Side-chain swaps in a minibinder against a Polynucleobacter copper-binding protein

The target was a copper-binding protein from Polynucleobacter.

Target sequence: MKKFVFGILFLITSLSWAAPDWTKAQIVKVEPERHRIVLKHERIQSIDMDAMTMLFDTAPKLNLKGYKAGDQVRFQVKISDGALEVVALEKAP

Starting binder: SELSEEERRRRIRARARAAAADQIPVLRELIPEAGDLDREQLEFFQDSYRGQIRYLERQRAIDDDPLLREALAIGRADLAEIERLIAAA

A model of the two together, with the target as the first chain:
Amino acid sequence: MKKFVFGILFLITSLSWAAPDWTKAQIVKVEPERHRIVLKHERIQSIDMDAMTMLFDTAPKLNLKGYKAGDQVRFQVKISDGALEVVALEKAP
Amino acid sequence: SELSEEERRRRIRARARAAAADQIPVLRELIPEAGDLDREQLEFFQDSYRGQIRYLERQRAIDDDPLLREALAIGRADLAEIERLIAAA
């Protein structure tokens, strides 16, 4: 019985090593109608960008109306048309 | 190859710093009329400008991109004005 539990745990830990690149931030300002957000963000590893406060464009499909200044979030960014664009955004503890 | 991977990382860095440099004029648009800023707002913009300037200075030390010089000149002037307002408050 106990040997089956070890097998399950091993598989779970193997999958977690492939997690996507998320960056923690605090929301400073949200401009939903302009598809823009101001984030005080931690270092963005994928683009070698230091921690700072920066304005980002947001992907049109993201609904910003559920977010407000002071919220703790995590986000993913890509470079689109010469600008940094937030393409994923979630509340985070 | 190692050269191919290094070139890819160099291109990613160049695009990221160009986007950050373009942010300096946009950050200025977020500042209301300077006479209306309270201390907390001034300190927020001071922190933001300092962070962006520090990052762009580090990027110039890695790859001296002429576009960064103009962004830094603008950002340093804006930071100096913010710091003057803080000192006068």

All structures and binding outcomes here were computed, not measured.

The first variant carried Arg58→Lys in the binder's second helix, where arginine formed a salt bridge with target Asp50 and lay near target Arg43. The predicted verdict was detrimental, and the parent, the best design so far, was kept. No reliable binding arrangement emerged. Lysine retains the charge, so arginine's reach or its broad hydrogen-bonding tip may have mattered.

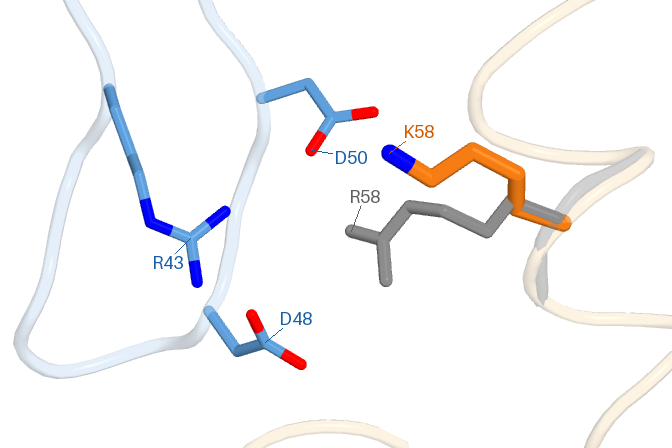
Arg58→Lys laid onto the parent's pose near target Arg43, Asp48 and Asp50, with the old side chain gray, the new one orange and target residues blue. Only one of the repeated predictions is pictured each time, with dashes for its possible hydrogen bonds; some don't hold up in repeat predictions, and the text doesn't count them.

Ser48→Ile replaced a small polar residue in the second helix that rested against target Thr53. This variant looked like a far better binder in the model and became the parent. Isoleucine still met Thr53, probably covering that strand with more nonpolar surface. Elsewhere, binder Arg15 gained a hydrogen bond to the backbone of target Ile79, while binder Val26 lost contact with target Leu55.

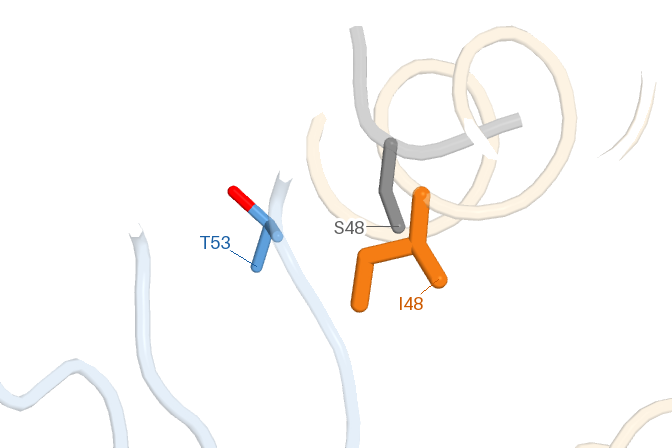
Ser48→Ile beside target Thr53.

Next came Gln23→Leu + Gly51→Glu + Tyr55→Trp. Gln23, in the first helix, lay against target Met54 and Leu55 and hydrogen-bonded to the latter's backbone. In the second helix, Gly51 grazed target Met52, and Tyr55 covered target Met49, Asp50 and Met52. The combination was a predicted loss for binding and was dropped. The binder sat differently: Leu23 met target Val38 and Thr53, Glu51 paired with target Lys40, and Trp55 kept only Met52. The new salt bridge apparently could not offset the lost contacts.

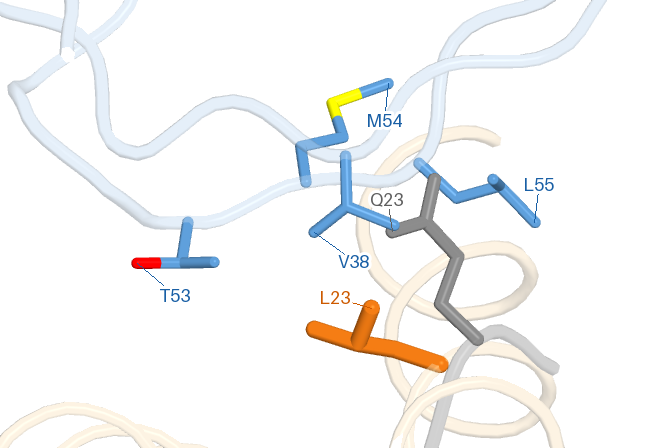
Gln23→Leu near target Val38, Thr53, Met54 and Leu55, with the parent laid onto the variant's pose.

Gln23→Leu + Gly51→Gln + Leu68→Val altered two of the same interface positions, plus a third-helix leucine with no steady target contact. Carrying these swaps, the binder was expected to be far weaker, and the parent stayed. The model found no convincing placement. Leucine's side chain cannot make Gln23's hydrogen bond, which may have contributed, but the swaps were not separated.

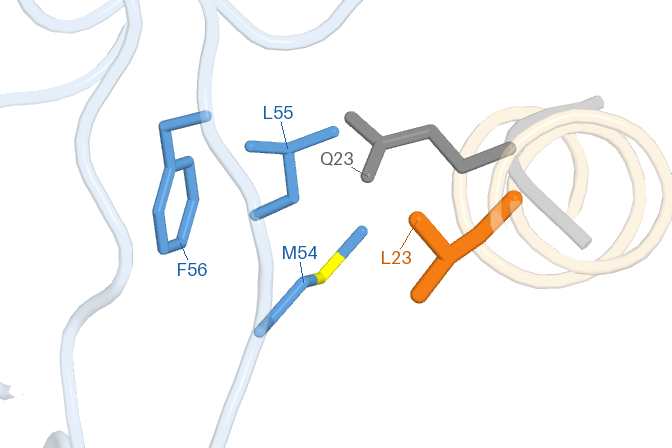
Gln23→Leu laid onto the parent's pose near target Met54, Leu55 and Phe56.

Pro25→Glu changed a first-helix residue that made no lasting contact with the target. The computed result was much poorer binding, and the swap was discarded. Glutamate made no such contact either, so contacts did not explain the loss. Proline may have shaped the helix near Gln23.

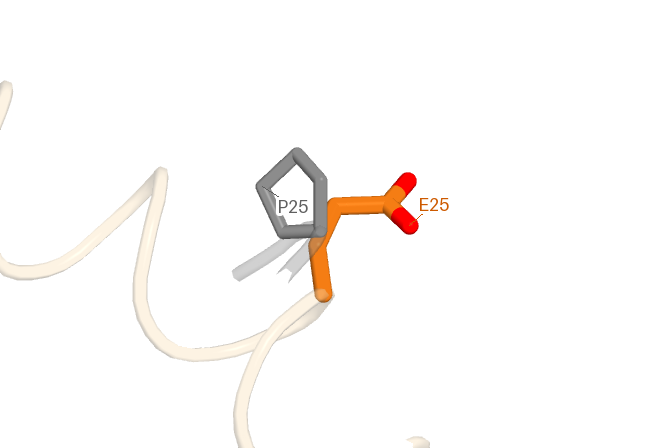
Pro25→Glu, with no target residue close enough to draw.

Gln23→Thr + Phe45→Tyr + Ala89→Leu combined a swap beside target Met54 and Leu55 with two at residues lacking steady contacts, in the second helix and at the chain's end. The modelled interaction was about as strong as before, and the parent was retained. In a changed pose, Thr23 touched target Thr53 and Met54 and preserved the bond to the Leu55 backbone. Tyr45 met target Val28 and bonded to its backbone, while Leu89 stayed clear. Threonine's hydroxyl probably stood in for glutamine's amide.

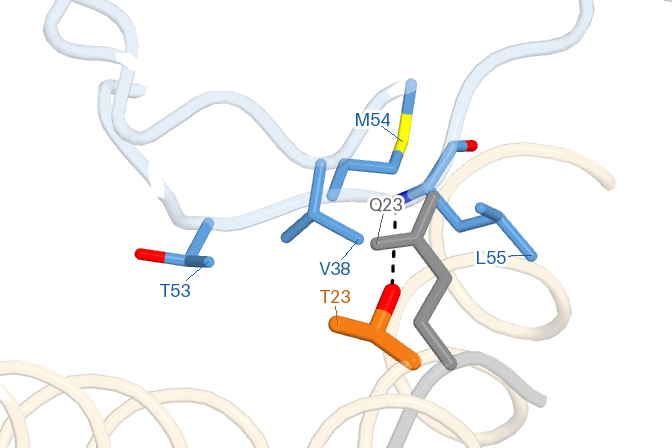
Gln23→Thr near target Val38, Thr53, Met54 and Leu55, with the parent laid onto the variant's pose.

In Asp22→Asn + Glu29→Leu + Glu81→Arg, the two first-helix residues had only brushed target Gly82 and Arg36, respectively, and Glu81 in the third helix had no steady partner. The predictions judged the set beneficial, and all three swaps were carried forward. Asn22 hydrogen-bonded to the backbone of Gly82, while Leu29 and Arg81 made no regular contact. Unlike aspartate, asparagine can donate a hydrogen bond, a plausible source of the gain, although three negative charges were also removed at once.

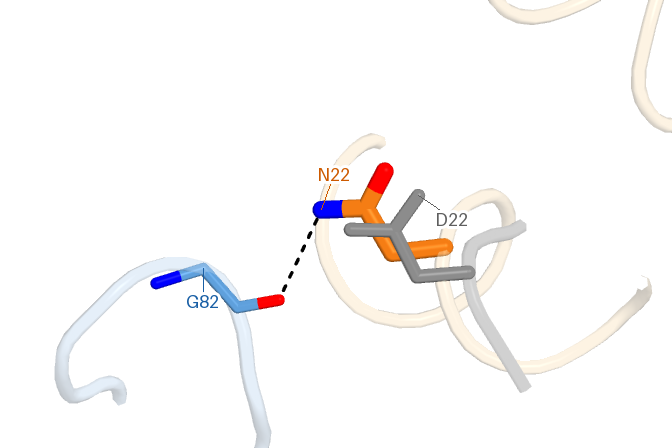
Asp22→Asn beside target Gly82.

Ala19→Val + Phe44→Met + Asp47→Tyr altered three contacts. Ala19, in the first helix, sat against target Ala83 and Leu84. In the second, Phe44 covered target Val28 and Val38, and Asp47 hydrogen-bonded to target Thr53. The variant looked far worse than the parent in the model and was set aside. Val19 kept the same neighbours, Met44 traded Val38 for target Lys29, and Tyr47 touched Thr53 without the bond. Binder Arg15 lost its hold on target Ile79, and Asn22 its bond to target Gly82. Valine's extra bulk might have nudged the first helix away.

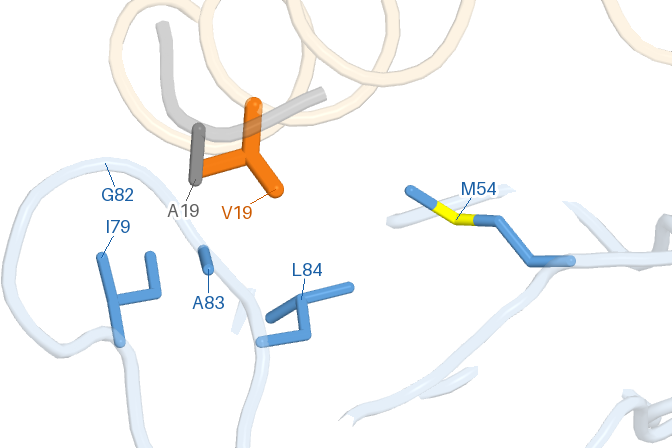
Ala19→Val among target Met54, Ile79, Gly82, Ala83 and Leu84.

Arg13→Val + Ala16→Glu + Tyr55→Ile replaced a salt bridge partner of target Asp48, a neighbour of target Ile47, and the ring covering target Met49, Asp50 and Met52. This was a large predicted loss, so the parent stood. No dependable complex was obtained. A charge against nonpolar Ile47 and the missing ring were both plausible causes.

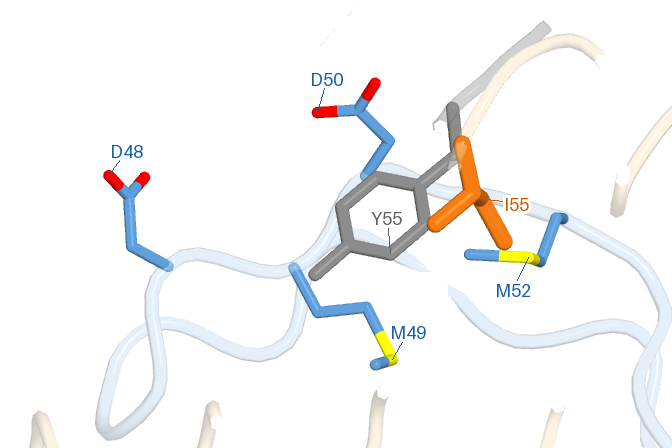
Tyr55→Ile laid onto the parent's pose near target Asp48, Met49, Asp50 and Met52.

Ala19→Phe enlarged the alanine facing target Ala83 and Leu84. With this swap, the binder was expected to be much weaker, and alanine was kept. The model could not place the binder with confidence. As with valine, the likely explanation was too little room.

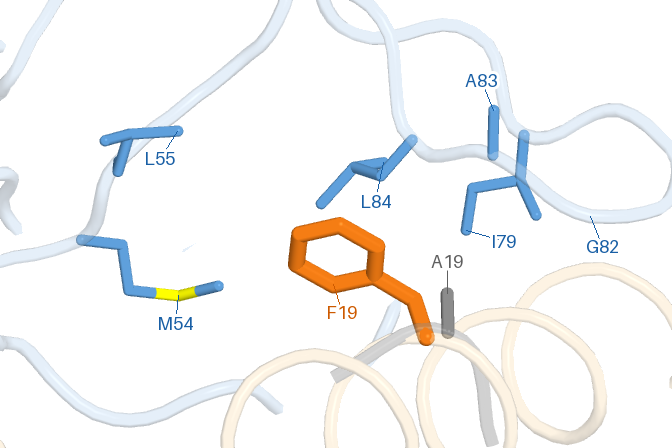
Ala19→Phe near target Met54, Leu55, Ile79, Gly82, Ala83 and Leu84.

Ile12→Ala + Phe44→Val + Tyr55→Arg changed the residues lying against target Ile47, the Val28 and Val38 pair, and the Met49 to Met52 stretch, respectively. Predicted binding was far poorer, and the variant was dropped. Its position on the target was uncertain. Shrinking two nonpolar side chains and charging a third site probably stripped away too much packing.

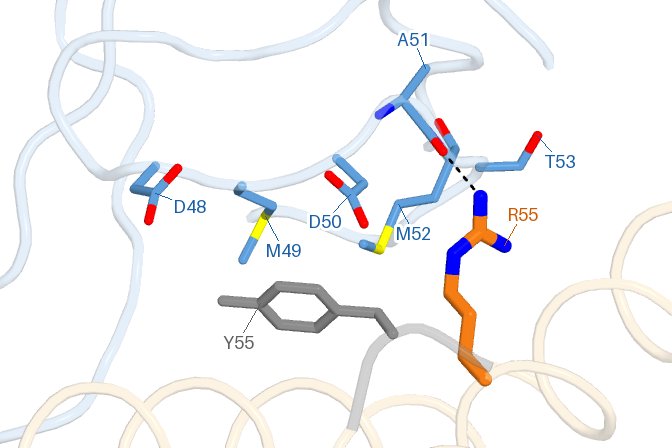
Tyr55→Arg beside target Asp48, Met49, Asp50, Ala51, Met52 and Thr53.

Arg13→Phe replaced the first-helix arginine that touched target Asp48 and formed a salt bridge with it. The swap reinforced the modelled interaction and entered the parent. Phenylalanine lay against both target Ile47 and Asp48. Binder Arg58 gained a salt bridge with Asp48, and both Arg58 and Gln59 bonded to that residue's backbone, though binder Ala19 lost target Leu84. The ring apparently added nonpolar packing while the second helix took over the polar contacts.

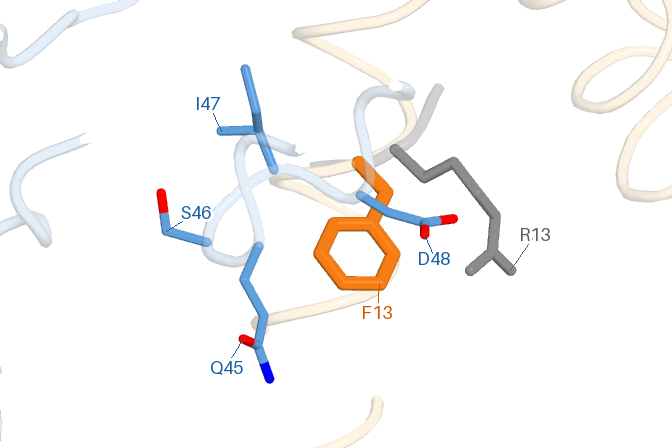
Arg13→Phe beside target Gln45, Ser46, Ile47 and Asp48.

Pro25→Glu was then tried in this new parent, where proline still had no steady target contact. The predicted verdict was again strongly detrimental, and proline stayed. Glutamate again found no partner, which suggested an indirect effect on the binder's shape.

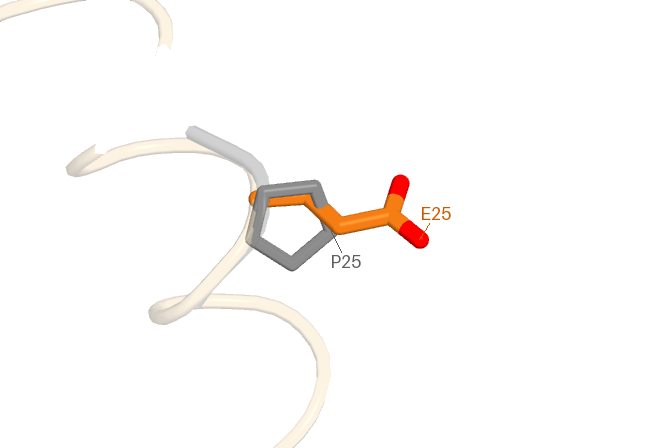
Pro25→Glu in the Phe13 parent, with no target residue near enough to show.

Gln52→Asn shortened a second-helix side chain that now rested on target Met54. The variant looked like a far worse binder in the model and was not kept. Asparagine touched target Met52 instead. It retained the amide but was one carbon shorter, so reach was probably what it lacked.

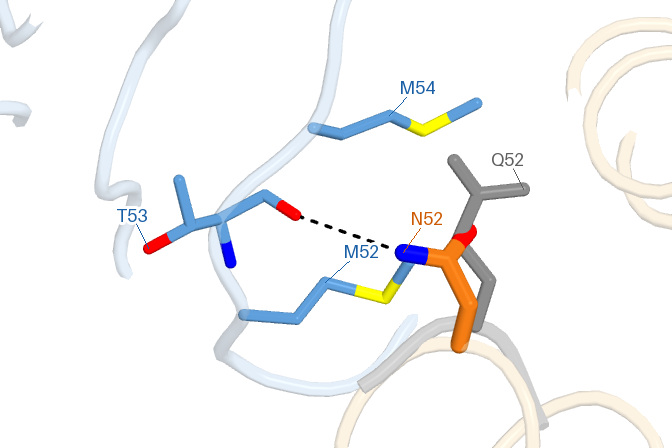
Gln52→Asn near target Met52, Thr53 and Met54.

Tyr55→Trp, this time alone, enlarged the ring over target Met49, Asp50 and Met52. It was a large computed loss, and tyrosine remained. Tryptophan touched the same three residues, and binder Ala19 and Leu30 gained contacts with target Leu84 and Leu55, respectively. However, binder Arg15 and Arg58 lost their bonds to the backbones of target Ile79 and Asp48. The larger ring may have shifted the binder enough to break them.

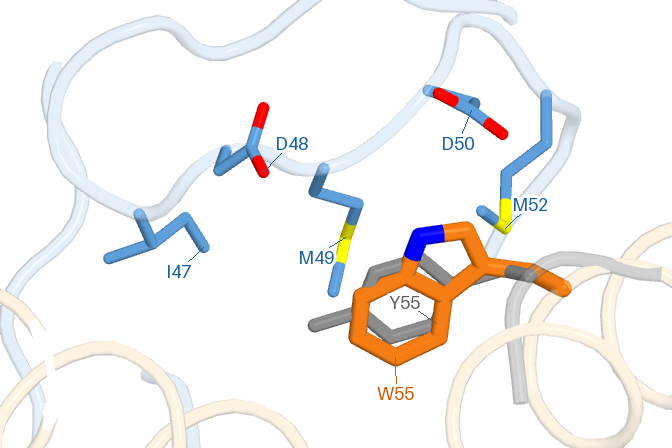
Tyr55→Trp beside target Ile47, Asp48, Met49, Asp50 and Met52.

Asp38→Ser changed a binder loop residue with no regular target contact. Predicted binding was essentially unaffected, and the parent was kept. Serine also stayed off the interface, which probably explained the tolerance.

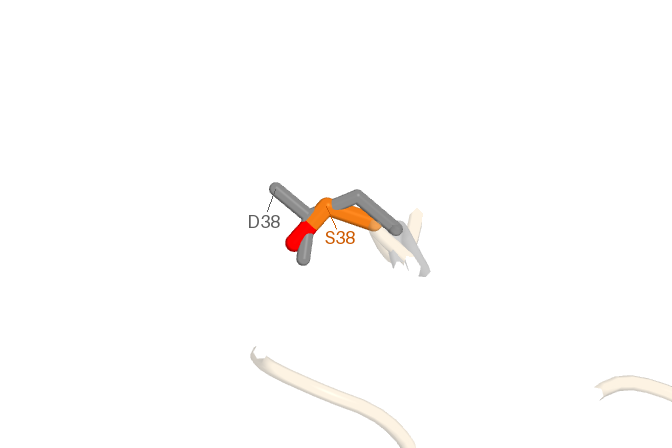
Asp38→Ser, with no target residue close enough to draw.

The best design therefore carried Arg13→Phe + Asp22→Asn + Glu29→Leu + Ser48→Ile + Glu81→Arg. It had a confidently modelled interface and was predicted to bind far better than the starting binder.

Final binder: SELSEEERRRRIFARARAAAANQIPVLRLLIPEAGDLDREQLEFFQDIYRGQIRYLERQRAIDDDPLLREALAIGRADLARIERLIAAA

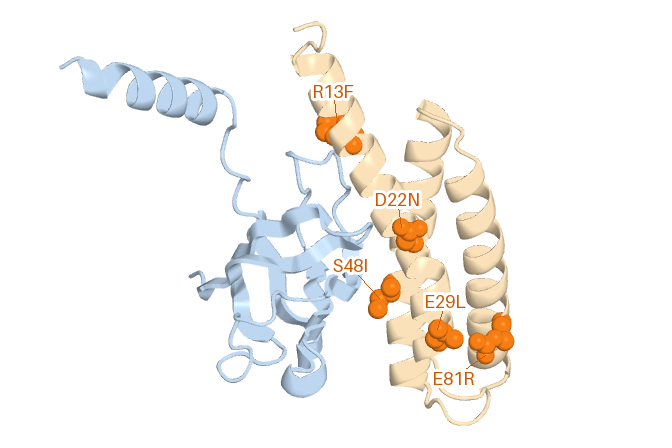
The final complex, with the target pale blue, the binder pale orange and side chains that differ from the start as orange spheres.

Against this target, the predictions favored nonpolar packing edged with hydrogen bonds to the target's backbone. Binder Ile48 against target Thr53 gave the largest gain. Binder Phe13 joined Ile12 and Ala16 around target Ile47, while Phe44 covered target Val28 and Val38. Polar side chains at binder positions 15, 22 and 23 met the backbones of target Ile79, Gly82 and Leu55, and binder Arg58 and Gln59 engaged target Asp48, with Arg58 also reaching Asp50.

Size mattered as much as chemistry. The predictions favored a small residue at binder position 19, glutamine over asparagine at 52, tyrosine over tryptophan at 55, and arginine over lysine at 58. They also argued against glutamate in place of Pro25 and, less certainly because those swaps came in groups, against leucine at 23, a charge at 16 or losing the ring at 44.